A phenylalanine sits at the center of this site, on a loop-bordered patch that mixes greasy surface with acidic and polar residues. What should a binder place against it, and around it?

The target is a DUF3052 domain-containing protein from unclassified Azospirillum. The binder is an antibody Fv, with a heavy chain (H:) and a light chain (L:). Every structure here, and every effect on binding, is computed rather than measured, so whether any of these designs really binds is unknown.

Target sequence: MPDTLPETLLLTPGTRARLIGLPKSLAPLFEPLPPGVHLNESGAEPAGWLMLFAKDRPALDAFATVAVSEVAYDGVLWIAHREDHLPADTVRQAMEPFGFDAVAAAPLTEAWMALRFRPKERVAPEI

Starting design: VH: QVQLVQSGAEVKKPGSSVKVSCKASGYTFSNPMMHWVRQAPGQGLEWMGWIMTYYGVTQYNEKFKGRVTITADKSTSTAYMELSSLRSEDTAVYYCARSYRLGFYWGQGTTVTVSS VL: DIQMTQSPSSLSASVGDRVTITCKASQNIYSALAWYQQKPGKAPKSLISSANKLQSGVPSRFSGSGSGTDFTLTISSLQPEDFATYFCQQHIYIKFTFGQGTKVEIK

Co-folded model of the target and the binder:
């Protein structure tokens, strides 16, 4: 059977999750949430799962620092982007100064793709 | 809840180095972006750089590149800023600050005086 | 580098006055702007992030507005504890800059 969207996005039950910049039109993708997921809880604790929505490079630049500051070490970090305004290679390059490499991609809609990032030290070097 | 406690005041001679510490408590140290900001007497705030504390990745204000080194020790929840080749104009209060929802939690500041 | 220019550099006001401080970025920073309050001998305190998001515990008389290059901090009814220096700060992408500050003094 094909994975559900939460399974594809590694959003597991009980996770402290954050969505940054979620467009209203995409809200149904995250309803319902897996059991026990607490979305956008307040407090200083980092999120185990985070998705930043960046429709273009300016949106990425405005919030990339927030996203990397709020996700836990080697937590699940997704950058959702519109390919026609913000190509995947541009997202990869923008995340490099923060010490992240892209490790996976997932479609969200026809217009939106998500890239998953991990710390470079957690990604095997290519030969 | 969130606290950043910095090391004590220092008096230094020109040409020497200073290393200021910033110990975090009240939150998980992993993956906060820690900033260093200084303020000379009667002057404004000047951003020096940041570190991704768990990753060790840094960015510096170009003004200080080559003289500033920012590090972190995740086992002690402590960040460090070392400024070398000190000059009298480096006399300032040095702050650490943790990013939180686009704002900062600030340390109490560390006064560094550079005089002969 | 993105330069941040505050106006005015200082102002005098009375308790109860409406105070407005402006901040101009040398290039488009969208909404990536924060405001801080600093009292003498103290560390700065965060007031507003993302141009208009009031930090927890900050009185509702503080508000922020603007986007792009022009931003405003407003204190709707100045209180005795609001006499301080206020800084804006851009936080777009990886390098940050502060405005030079605005000192709010008692008239």
């Amino acid at each position: 059977m094909p994975d559900t969207l939460p399974e594809t996005l590694l959003l597991t039950p009980g996770t402290r999750a954050r969505l940054i910049g979620l467009p209203k039109s995409l809200a149904p993708l995250f309803e319902p949430l897996p059991p026990g997921v607490h979305l956008n809880e307040s407090g200083a604790e980092p999120a185990g799962w985070l998705m930043l929505f960046a429709k273009d490079r300016p949106a990425l630049d405005a919030f990339a620092t927030v996203a990397v500051s709020e996700v836990a070490y080697d937590g699940v970090l997704w950058i959702a982007h519109r390919e026609d305004h913000l190509p995947a290679d541009t997202v990869r390059q923008a995340m490099e100064p923060f010490g992240f490499d892209a490790v996976a991609a997932a479609p969200l809609t026809e217009a939106w793709m998500a890239l998953r990032f991990r710390p470079k030290e957690r990604v095997a070097p290519e030969i | 809840q969130v606290q950043l406690v910095q090391s004590g005041a220092e008096v230094k001679k020109p040409g020497s180095s200073v290393k200021v510490s910033c110990k975090a408590s009240g939150y998980t140290f992993s993956n906060p972006m820690m900033h260093w900001v200084r303020q000379a007497p009667g002057q404004g705030l000047e951003w020096m750089g940041w570190i991704m504390t768990y990753y060790g990745v840094t960015q510096y204000n170009e003004k200080f590149k080559g003289r500033v080194t920012i590090t972190a020790d995740k086992s002690t929840s402590t960040a460090y800023m070392e400024l070398s080749s000190l000059r009298s104009e480096d006399t300032a209060v040095y702050y650490c600050a943790r990013s939180y929802r686009l704002g900062f939690y600030w340390g109490q500041g560390t006064t560094v005086t550079v005089s002969s | 580098d993105i330069q941040m220019t505050q106006s005015p550099s200082s102002l005098s006001a009375s308790v109860g006055d409406r105070v407005t401080i402006t901040c101009k970025a040398s290039q488009n920073i969208y909404s990536a702007l924060a405001w801080y309050q600093q009292k003498p001998g103290k560390a700065p305190k965060s007031l507003i992030s993302s141009a208009n998001k009031l930090q927890s515990g900050v009185p509702s008389r503080f508000s922020g507005s603007g986007s792009g290059t022009d931003f405003t901090l407003t204190i709707s009814s100045l209180q005795p504890e609001d006499f301080a220096t206020y800084f804006c700060q851009q936080h777009i992408y990886i390098k940050f800059t502060f405005g030079q500050g605005t000192k709010v003094e008692i008239k």

Numbers run sequentially along each chain shown. Binder residues carry the prefix H: or L:, and target residues are called target residues.

The central phenylalanine is target F98. In the starting design, H:M33, H:W50, H:V57, L:Y93 and L:I94 all rest against it. To one side, H:Y100 and H:R101 reach the target loop from N40 to P46. To the other, the light chain covers the helical surface around target P58, D61, A62 and T65. Each round below mutates the running best, which at first is the starting design.

Round 1: H:Y55F + L:F96R

What happens when a tyrosine in the second heavy-chain loop loses its hydroxyl, while a phenylalanine in the third light-chain loop becomes a charged arginine?

Prediction: the pair is predicted to weaken binding by a large margin, so the running best stays. Before the change, H:Y55 lies against target Y73, F100 and P119, and L:F96 against target T65. Afterward, neither residue has a placement the model trusts. Losing the ring at L:96 may hurt, but the two mutations come together and cannot be separated.

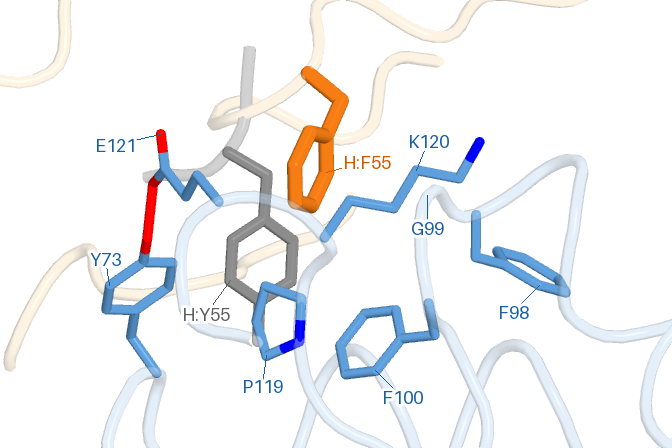
Close-up of H:Y55F with target residues Y73, F98, G99, F100, P119, K120 and E121; the old side chain is gray, the new one orange and the target's residues blue. Dashes in these pictures mark polar contacts in a single prediction; some don't hold up in repeat predictions, and the text doesn't count them.

Round 2: H:Y27F + L:F96L

Suppose L:F96 becomes leucine instead, greasy but without a ring, and H:Y27 in the first heavy-chain loop becomes phenylalanine. Does binding survive?

Prediction: binding is again predicted to weaken greatly, and the running best is unchanged. H:Y27 only grazes target A44 beforehand, while L:F96 lies against target T65. The model gives no reliable position for either replacement. Leucine lacks the flat aromatic surface of phenylalanine, a possible reason, though H:Y27F could share the blame.

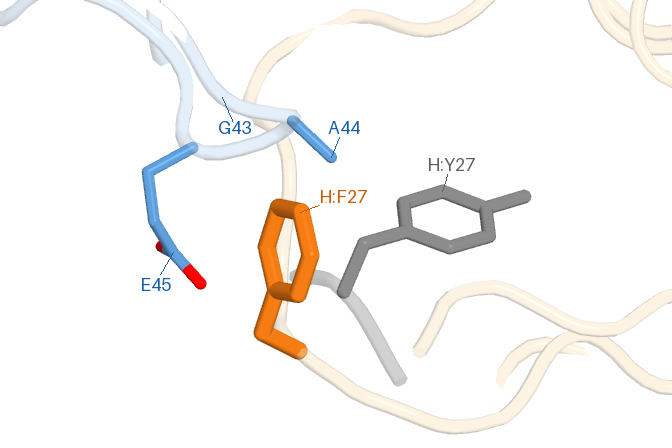
Close-up of H:Y27F, laid onto the earlier design's pose, with target residues G43, A44 and E45.

Round 3: H:T28Y + L:A32V

Can a large tyrosine replace a small threonine in the first heavy-chain loop, while an alanine in the first light-chain loop grows into valine?

Prediction: about the same binding is predicted, so neither mutation is kept. H:T28 gives up a hydrogen bond to target E45 and its contact with target P46, and H:Y28 finds no lasting partner. Meanwhile L:V32 touches target F63 as well as A62, and H:Y27 now meets target A44. The extra greasy contact may offset the lost polar one.

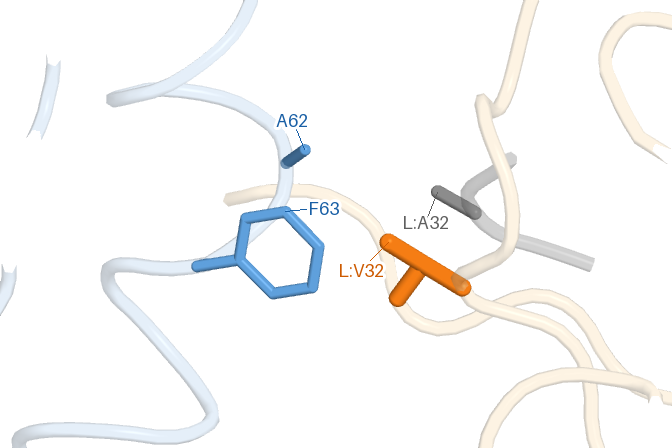
Close-up of L:A32V with target residues A62 and F63.

Round 4: H:R101S + L:I94M

What if the long, positively charged arginine in the third heavy-chain loop shrinks to serine, and L:I94 becomes methionine?

Prediction: this pair is predicted to weaken binding severely, and the running best stands. H:R101 starts with its side chain hydrogen-bonded to the backbone of target E41, despite the like charge of target R18 nearby. L:I94 starts against target P97 and F98. The new side chains cannot be placed with confidence. Serine is probably too short to replace arginine's reach, but L:I94M is not ruled out as a cause.

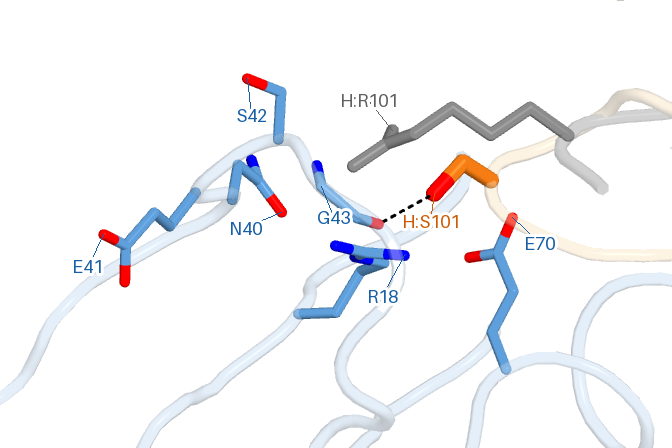
Close-up of H:R101S with target residues R18, N40, E41, S42, G43 and E70.

Round 5: H:N31L + H:Y55N

Now a polar asparagine in the first heavy-chain loop turns greasy, while H:Y55 in the second turns from a large aromatic into a small polar residue. Is that a fair trade?

Prediction: the pair is predicted to strengthen binding, and both mutations enter the running best. H:N31 barely reaches target S69, whereas H:L31 rests against target P46. H:N55 gives up the contacts with target Y73, F100 and P119, keeping only light touches on F98, G99 and E121. The H:T28 hydrogen bond to target E45 also disappears. With more contacts lost than gained, the contacts do not explain the improvement, and the credit cannot be divided.

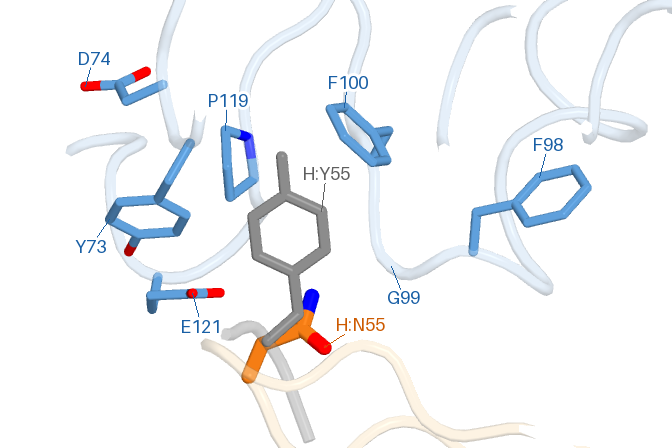
Close-up of H:Y55N with target residues Y73, D74, F98, G99, F100, P119 and E121.

Round 6: H:M33F

Would a rigid aromatic ring serve better than flexible methionine at H:33, in the first heavy-chain loop?

Prediction: no real change in binding is predicted, and methionine stays. H:M33 touches target T65 and F98; H:F33 adds V68 and S69. Elsewhere, H:R101 gains a salt bridge with target E70, H:N55 a side-chain hydrogen bond to the backbone of F98, and H:M52 moves its contact from V68 to F98. Against that, H:L31 leaves P46 and H:Y100 loses its hydrogen bond to the backbone of G43. These gains and losses plausibly cancel.

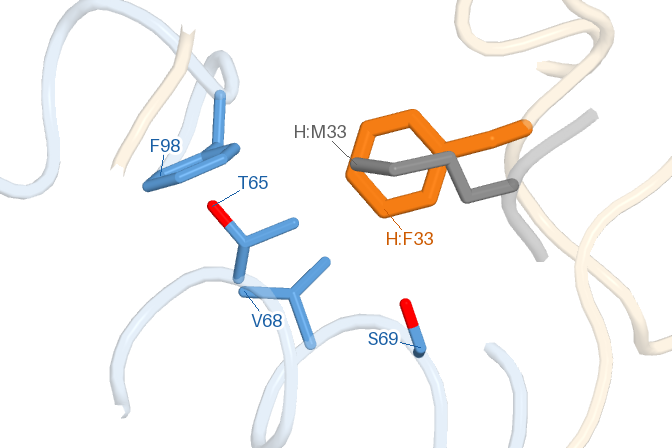
Close-up of H:M33F with target residues T65, V68, S69 and F98.

Round 7: H:P32S + H:S99T

What follows when a proline in the first heavy-chain loop becomes a small polar serine, and a serine in the third gains a methyl group?

Prediction: a large weakening is predicted, so the running best is kept. H:P32 rests against target S69, which H:S99 only brushes. After the change, neither position is modelled dependably. Serine offers less nonpolar surface than proline, a likely handicap, but this pair alone cannot show which mutation matters.

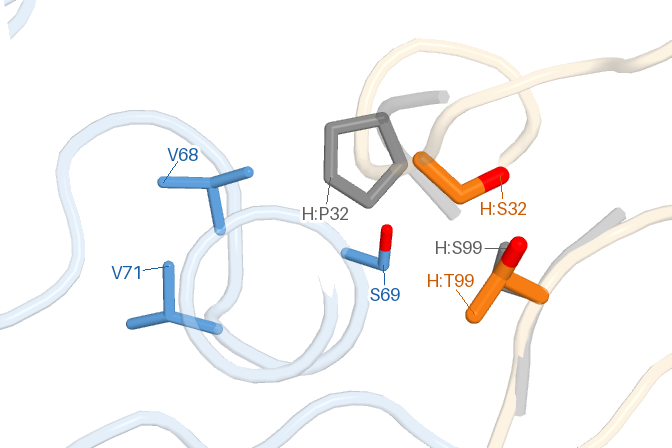
Close-up of H:P32S and H:S99T with target residues V68, S69 and V71.

Round 8: H:Y105H + L:Y30I

Do two tyrosines at the rim matter, if one becomes histidine and the other isoleucine?

Prediction: binding is predicted to hold about level, and neither mutation is carried forward. H:Y105 has only a faint touch on target A44, which H:H105 does not keep. L:Y30 leans on target P58, and L:I30 does so too while adding A62. Isoleucine is still greasy, which probably lets it stand in for the ring here.

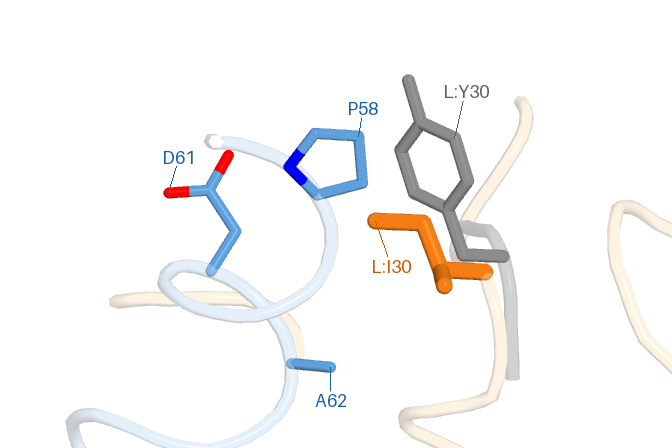
Close-up of L:Y30I with target residues P58, D61 and A62.

Round 9: H:L31V

H:L31 arrived in round 5. Does trimming it to valine matter?

Prediction: hardly any difference in binding is predicted, so leucine remains. The contact between H:L31 and target P46 vanishes, and H:V31 has no steady partner. In return, H:M52 meets target F100, and the side chain of H:R98 hydrogen-bonds to the backbone of target A44. The shorter side chain seems tolerable, perhaps because these new contacts compensate.

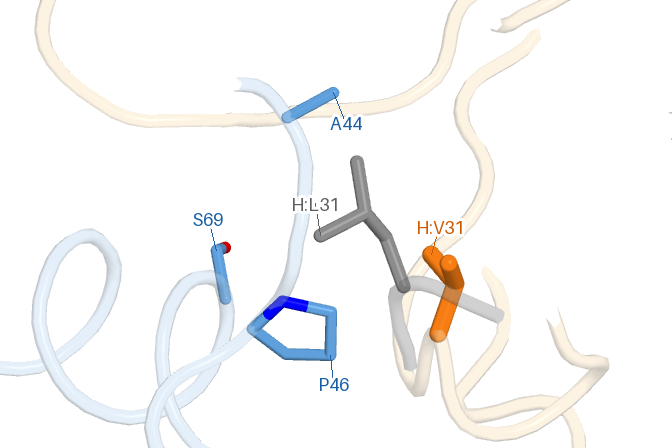
Close-up of H:L31V with target residues A44, P46 and S69.

Round 10: H:W50K + L:I92Y

What if the tryptophan in the second heavy-chain loop becomes a charged lysine, as L:I92 becomes a tyrosine able to hydrogen-bond?

Prediction: the combination is predicted to weaken binding heavily, and the running best remains. H:W50 lies against target F98; H:K50 merely skims T65 and F98. L:Y92 looks good on paper, with a hydrogen bond to target D61 and contacts with D61 and A62, and H:M33 also gains V68. A charged chain is likely a poor partner for F98, though the pair leaves the blame undivided.

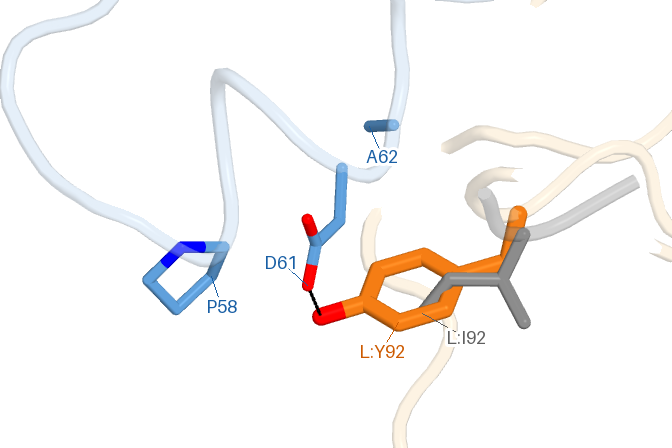
Close-up of L:I92Y with target residues P58, D61 and A62.

Round 11: L:I94D

Can the third light-chain loop accept a negative charge in place of a greasy isoleucine?

Prediction: this single mutation is predicted to weaken binding plainly, and it is dropped. L:I94 touches target P97 and F98, while L:D94 keeps only F98. H:Y100 also loses its hydrogen bond to the backbone of target G43. A charged carboxylate probably suits this nonpolar surface badly.

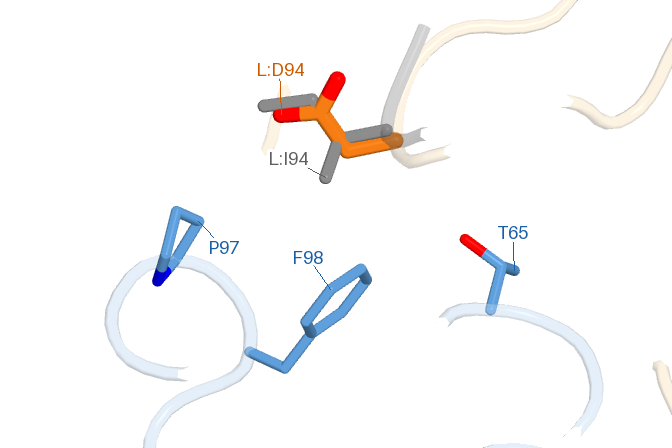
Close-up of L:I94D with target residues T65, P97 and F98.

Round 12: H:Y100L

H:Y100 joins a ring to a hydroxyl in the third heavy-chain loop. Is leucine enough?

Prediction: binding is predicted to stay roughly where it is, so tyrosine is retained. H:Y100 hydrogen-bonds through its side chain to the backbone of target G43 and touches G43 and A44. H:L100 keeps only A44, while L:I92 gains A62. Leucine's remaining greasy contact may be sufficient, making that hydrogen bond look dispensable here.

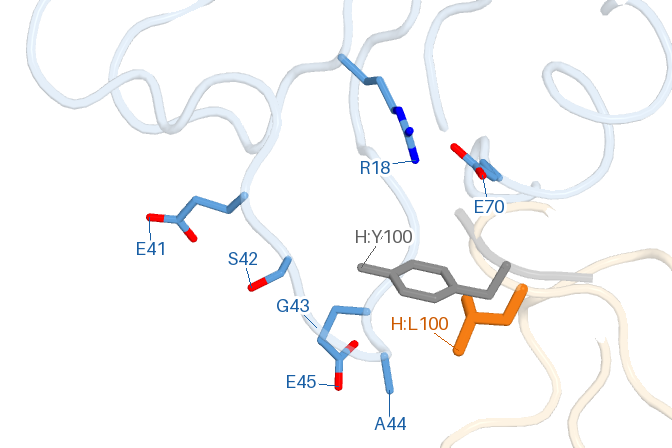
Close-up of H:Y100L with target residues R18, E41, S42, G43, A44, E45 and E70.

Round 13: H:W50I + L:A32Y

If H:W50 stays greasy but loses its rings, and L:A32 grows from alanine to tyrosine, does the interface adapt?

Prediction: a severe weakening is predicted, leaving the running best in place. H:W50 starts on target F98 and L:A32 on target A62, but the model finds no trustworthy position for either new residue. Isoleucine lacks tryptophan's broad aromatic surface, and tyrosine may be too bulky at L:32. Either could be responsible.

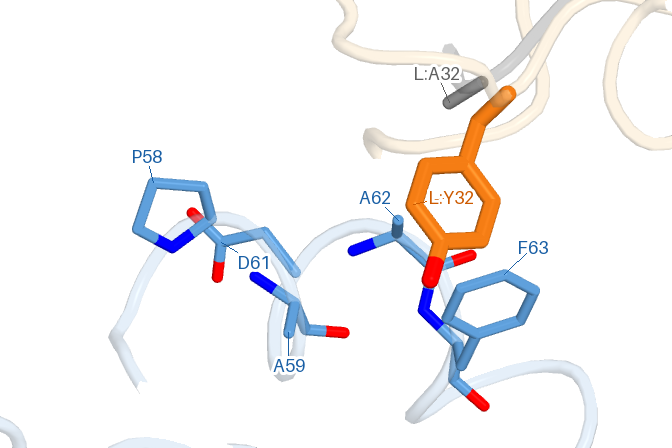
Close-up of L:A32Y, laid onto the earlier design's pose, with target residues P58, A59, D61, A62 and F63.

Round 14: H:P32S

Round 7 paired this mutation with H:S99T. What does it do alone?

Prediction: by itself it is predicted to weaken binding greatly, and proline stays. H:P32 touches target S69, and H:S32 has no dependable placement. This isolates the effect: H:P32S is enough for a large loss, though what H:S99T would do alone remains unknown. Proline's nonpolar bulk is probably part of what serine cannot supply.

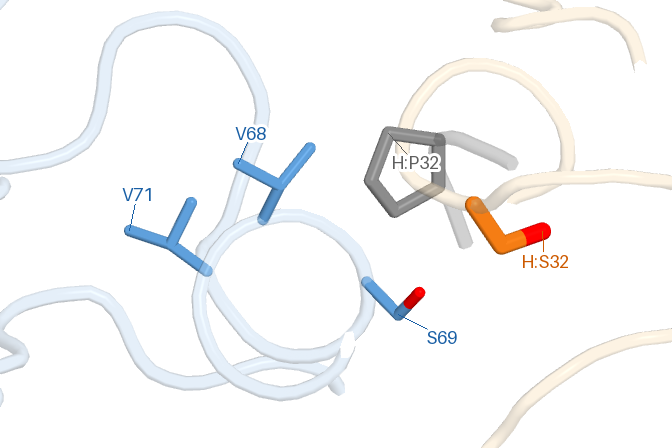
Close-up of H:P32S with target residues V68, S69 and V71.

Round 15: H:F29S + H:M52L

How does the binder respond when a phenylalanine in the first heavy-chain loop becomes a small polar serine, and H:M52 in the second becomes a branched leucine?

Prediction: together they are predicted to strengthen binding, and both join the running best. Position 29 has no steady target contact before or after. H:M52 touches target V68, while H:L52 touches V68 and F98, and the side chain of H:N55 gains a hydrogen bond to the backbone of F98. H:L31 loses P46 and H:M33 loses F98. Leucine's greasy fit against F98 may help, but H:F29S could contribute too.

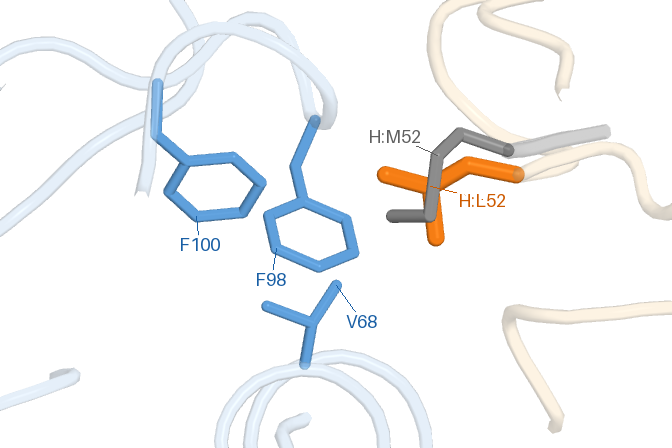
Close-up of H:M52L with target residues V68, F98 and F100.

Round 16: L:H91L

What does replacing a polar histidine with leucine do in the third light-chain loop?

Prediction: the mutation is predicted to strengthen binding, and it is carried forward. L:H91 barely meets target A62, and L:L91 only lightly meets V66. Larger shifts occur elsewhere: H:T28 gains hydrogen bonds to target E45 from both its backbone and its side chain, and H:P32 reaches P46. L:Y30 leaves P58, L:A32 leaves A62 and L:I92 leaves D61. A nonpolar side chain may suit the neighborhood of V66 better, but its direct contact is too slight to explain the gain fully.

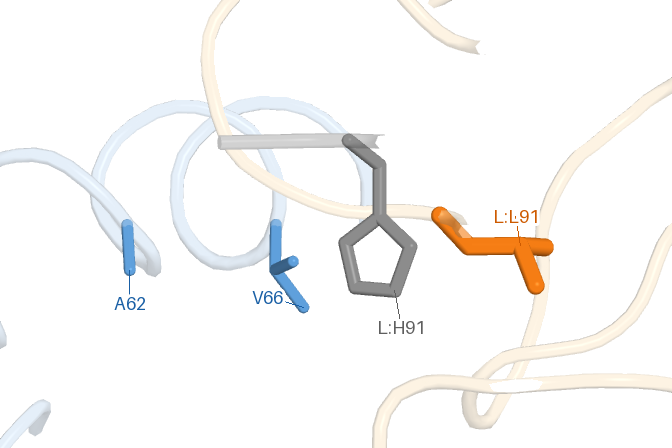
Close-up of L:H91L with target residues A62 and V66.

Round 17: H:S29I

Would a greasy isoleucine improve on the serine introduced in round 15?

Prediction: next to no change in binding is predicted, so serine stays. H:S29 just grazes target E45 and P46, and H:I29 settles more firmly against P46. That added contact brings no predicted benefit, and the contacts do not show why.

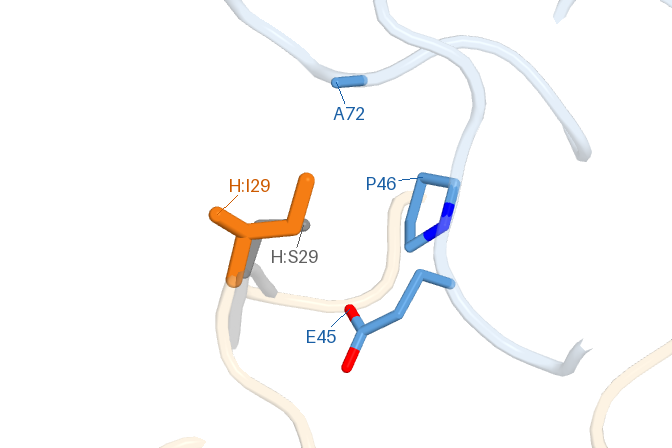
Close-up of H:S29I with target residues E45, P46 and A72.

The overall best is the design from round 16, carrying H:F29S + H:N31L + H:M52L + H:Y55N + L:H91L. It is predicted to bind far more strongly than the starting design, and its modelled interface is confident.

Final design: VH: QVQLVQSGAEVKKPGSSVKVSCKASGYTSSLPMMHWVRQAPGQGLEWMGWILTYNGVTQYNEKFKGRVTITADKSTSTAYMELSSLRSEDTAVYYCARSYRLGFYWGQGTTVTVSS VL: DIQMTQSPSSLSASVGDRVTITCKASQNIYSALAWYQQKPGKAPKSLISSANKLQSGVPSRFSGSGSGTDFTLTISSLQPEDFATYFCQQLIYIKFTFGQGTKVEIK

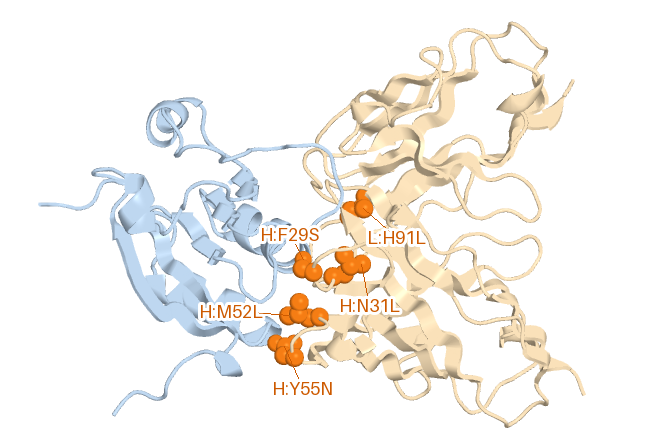
The whole final complex, with the target pale blue, the binder pale orange and the side chains that differ from the start shown as orange spheres.

What this target wants from a binder

The predictions favor a greasy cluster around target F98. In the final design, H:W50, H:L52, H:V57 and L:I94 all touch it, and the side chain of H:N55 hydrogen-bonds to its backbone. Keep H:50 a tryptophan: lysine and isoleucine both come with large predicted losses, though each has a partner mutation. Keep L:94 nonpolar, since aspartate alone is predicted to hurt.

H:P32, against target P46 and S69, has the clearest support, because serine alone is predicted to cost a great deal. L:F96, against target T65, looks best left aromatic, but both of its replacements were tested in pairs. H:R101 hydrogen-bonds to the backbone of target N40 and E41, and a long side chain seems useful there, with the same doubt.

Other positions look forgiving. H:M33 accepts phenylalanine, H:L31 accepts valine, H:S29 accepts isoleucine and H:Y100 accepts leucine, all with little predicted change. Leucine is favored at L:91, while the gains at H:52 and H:55 came in pairs.

Avoid placing charge against target F98, and avoid swapping H:P32 for serine. Above all, don't judge a mutation by its new contacts alone: several here add contacts without any predicted gain.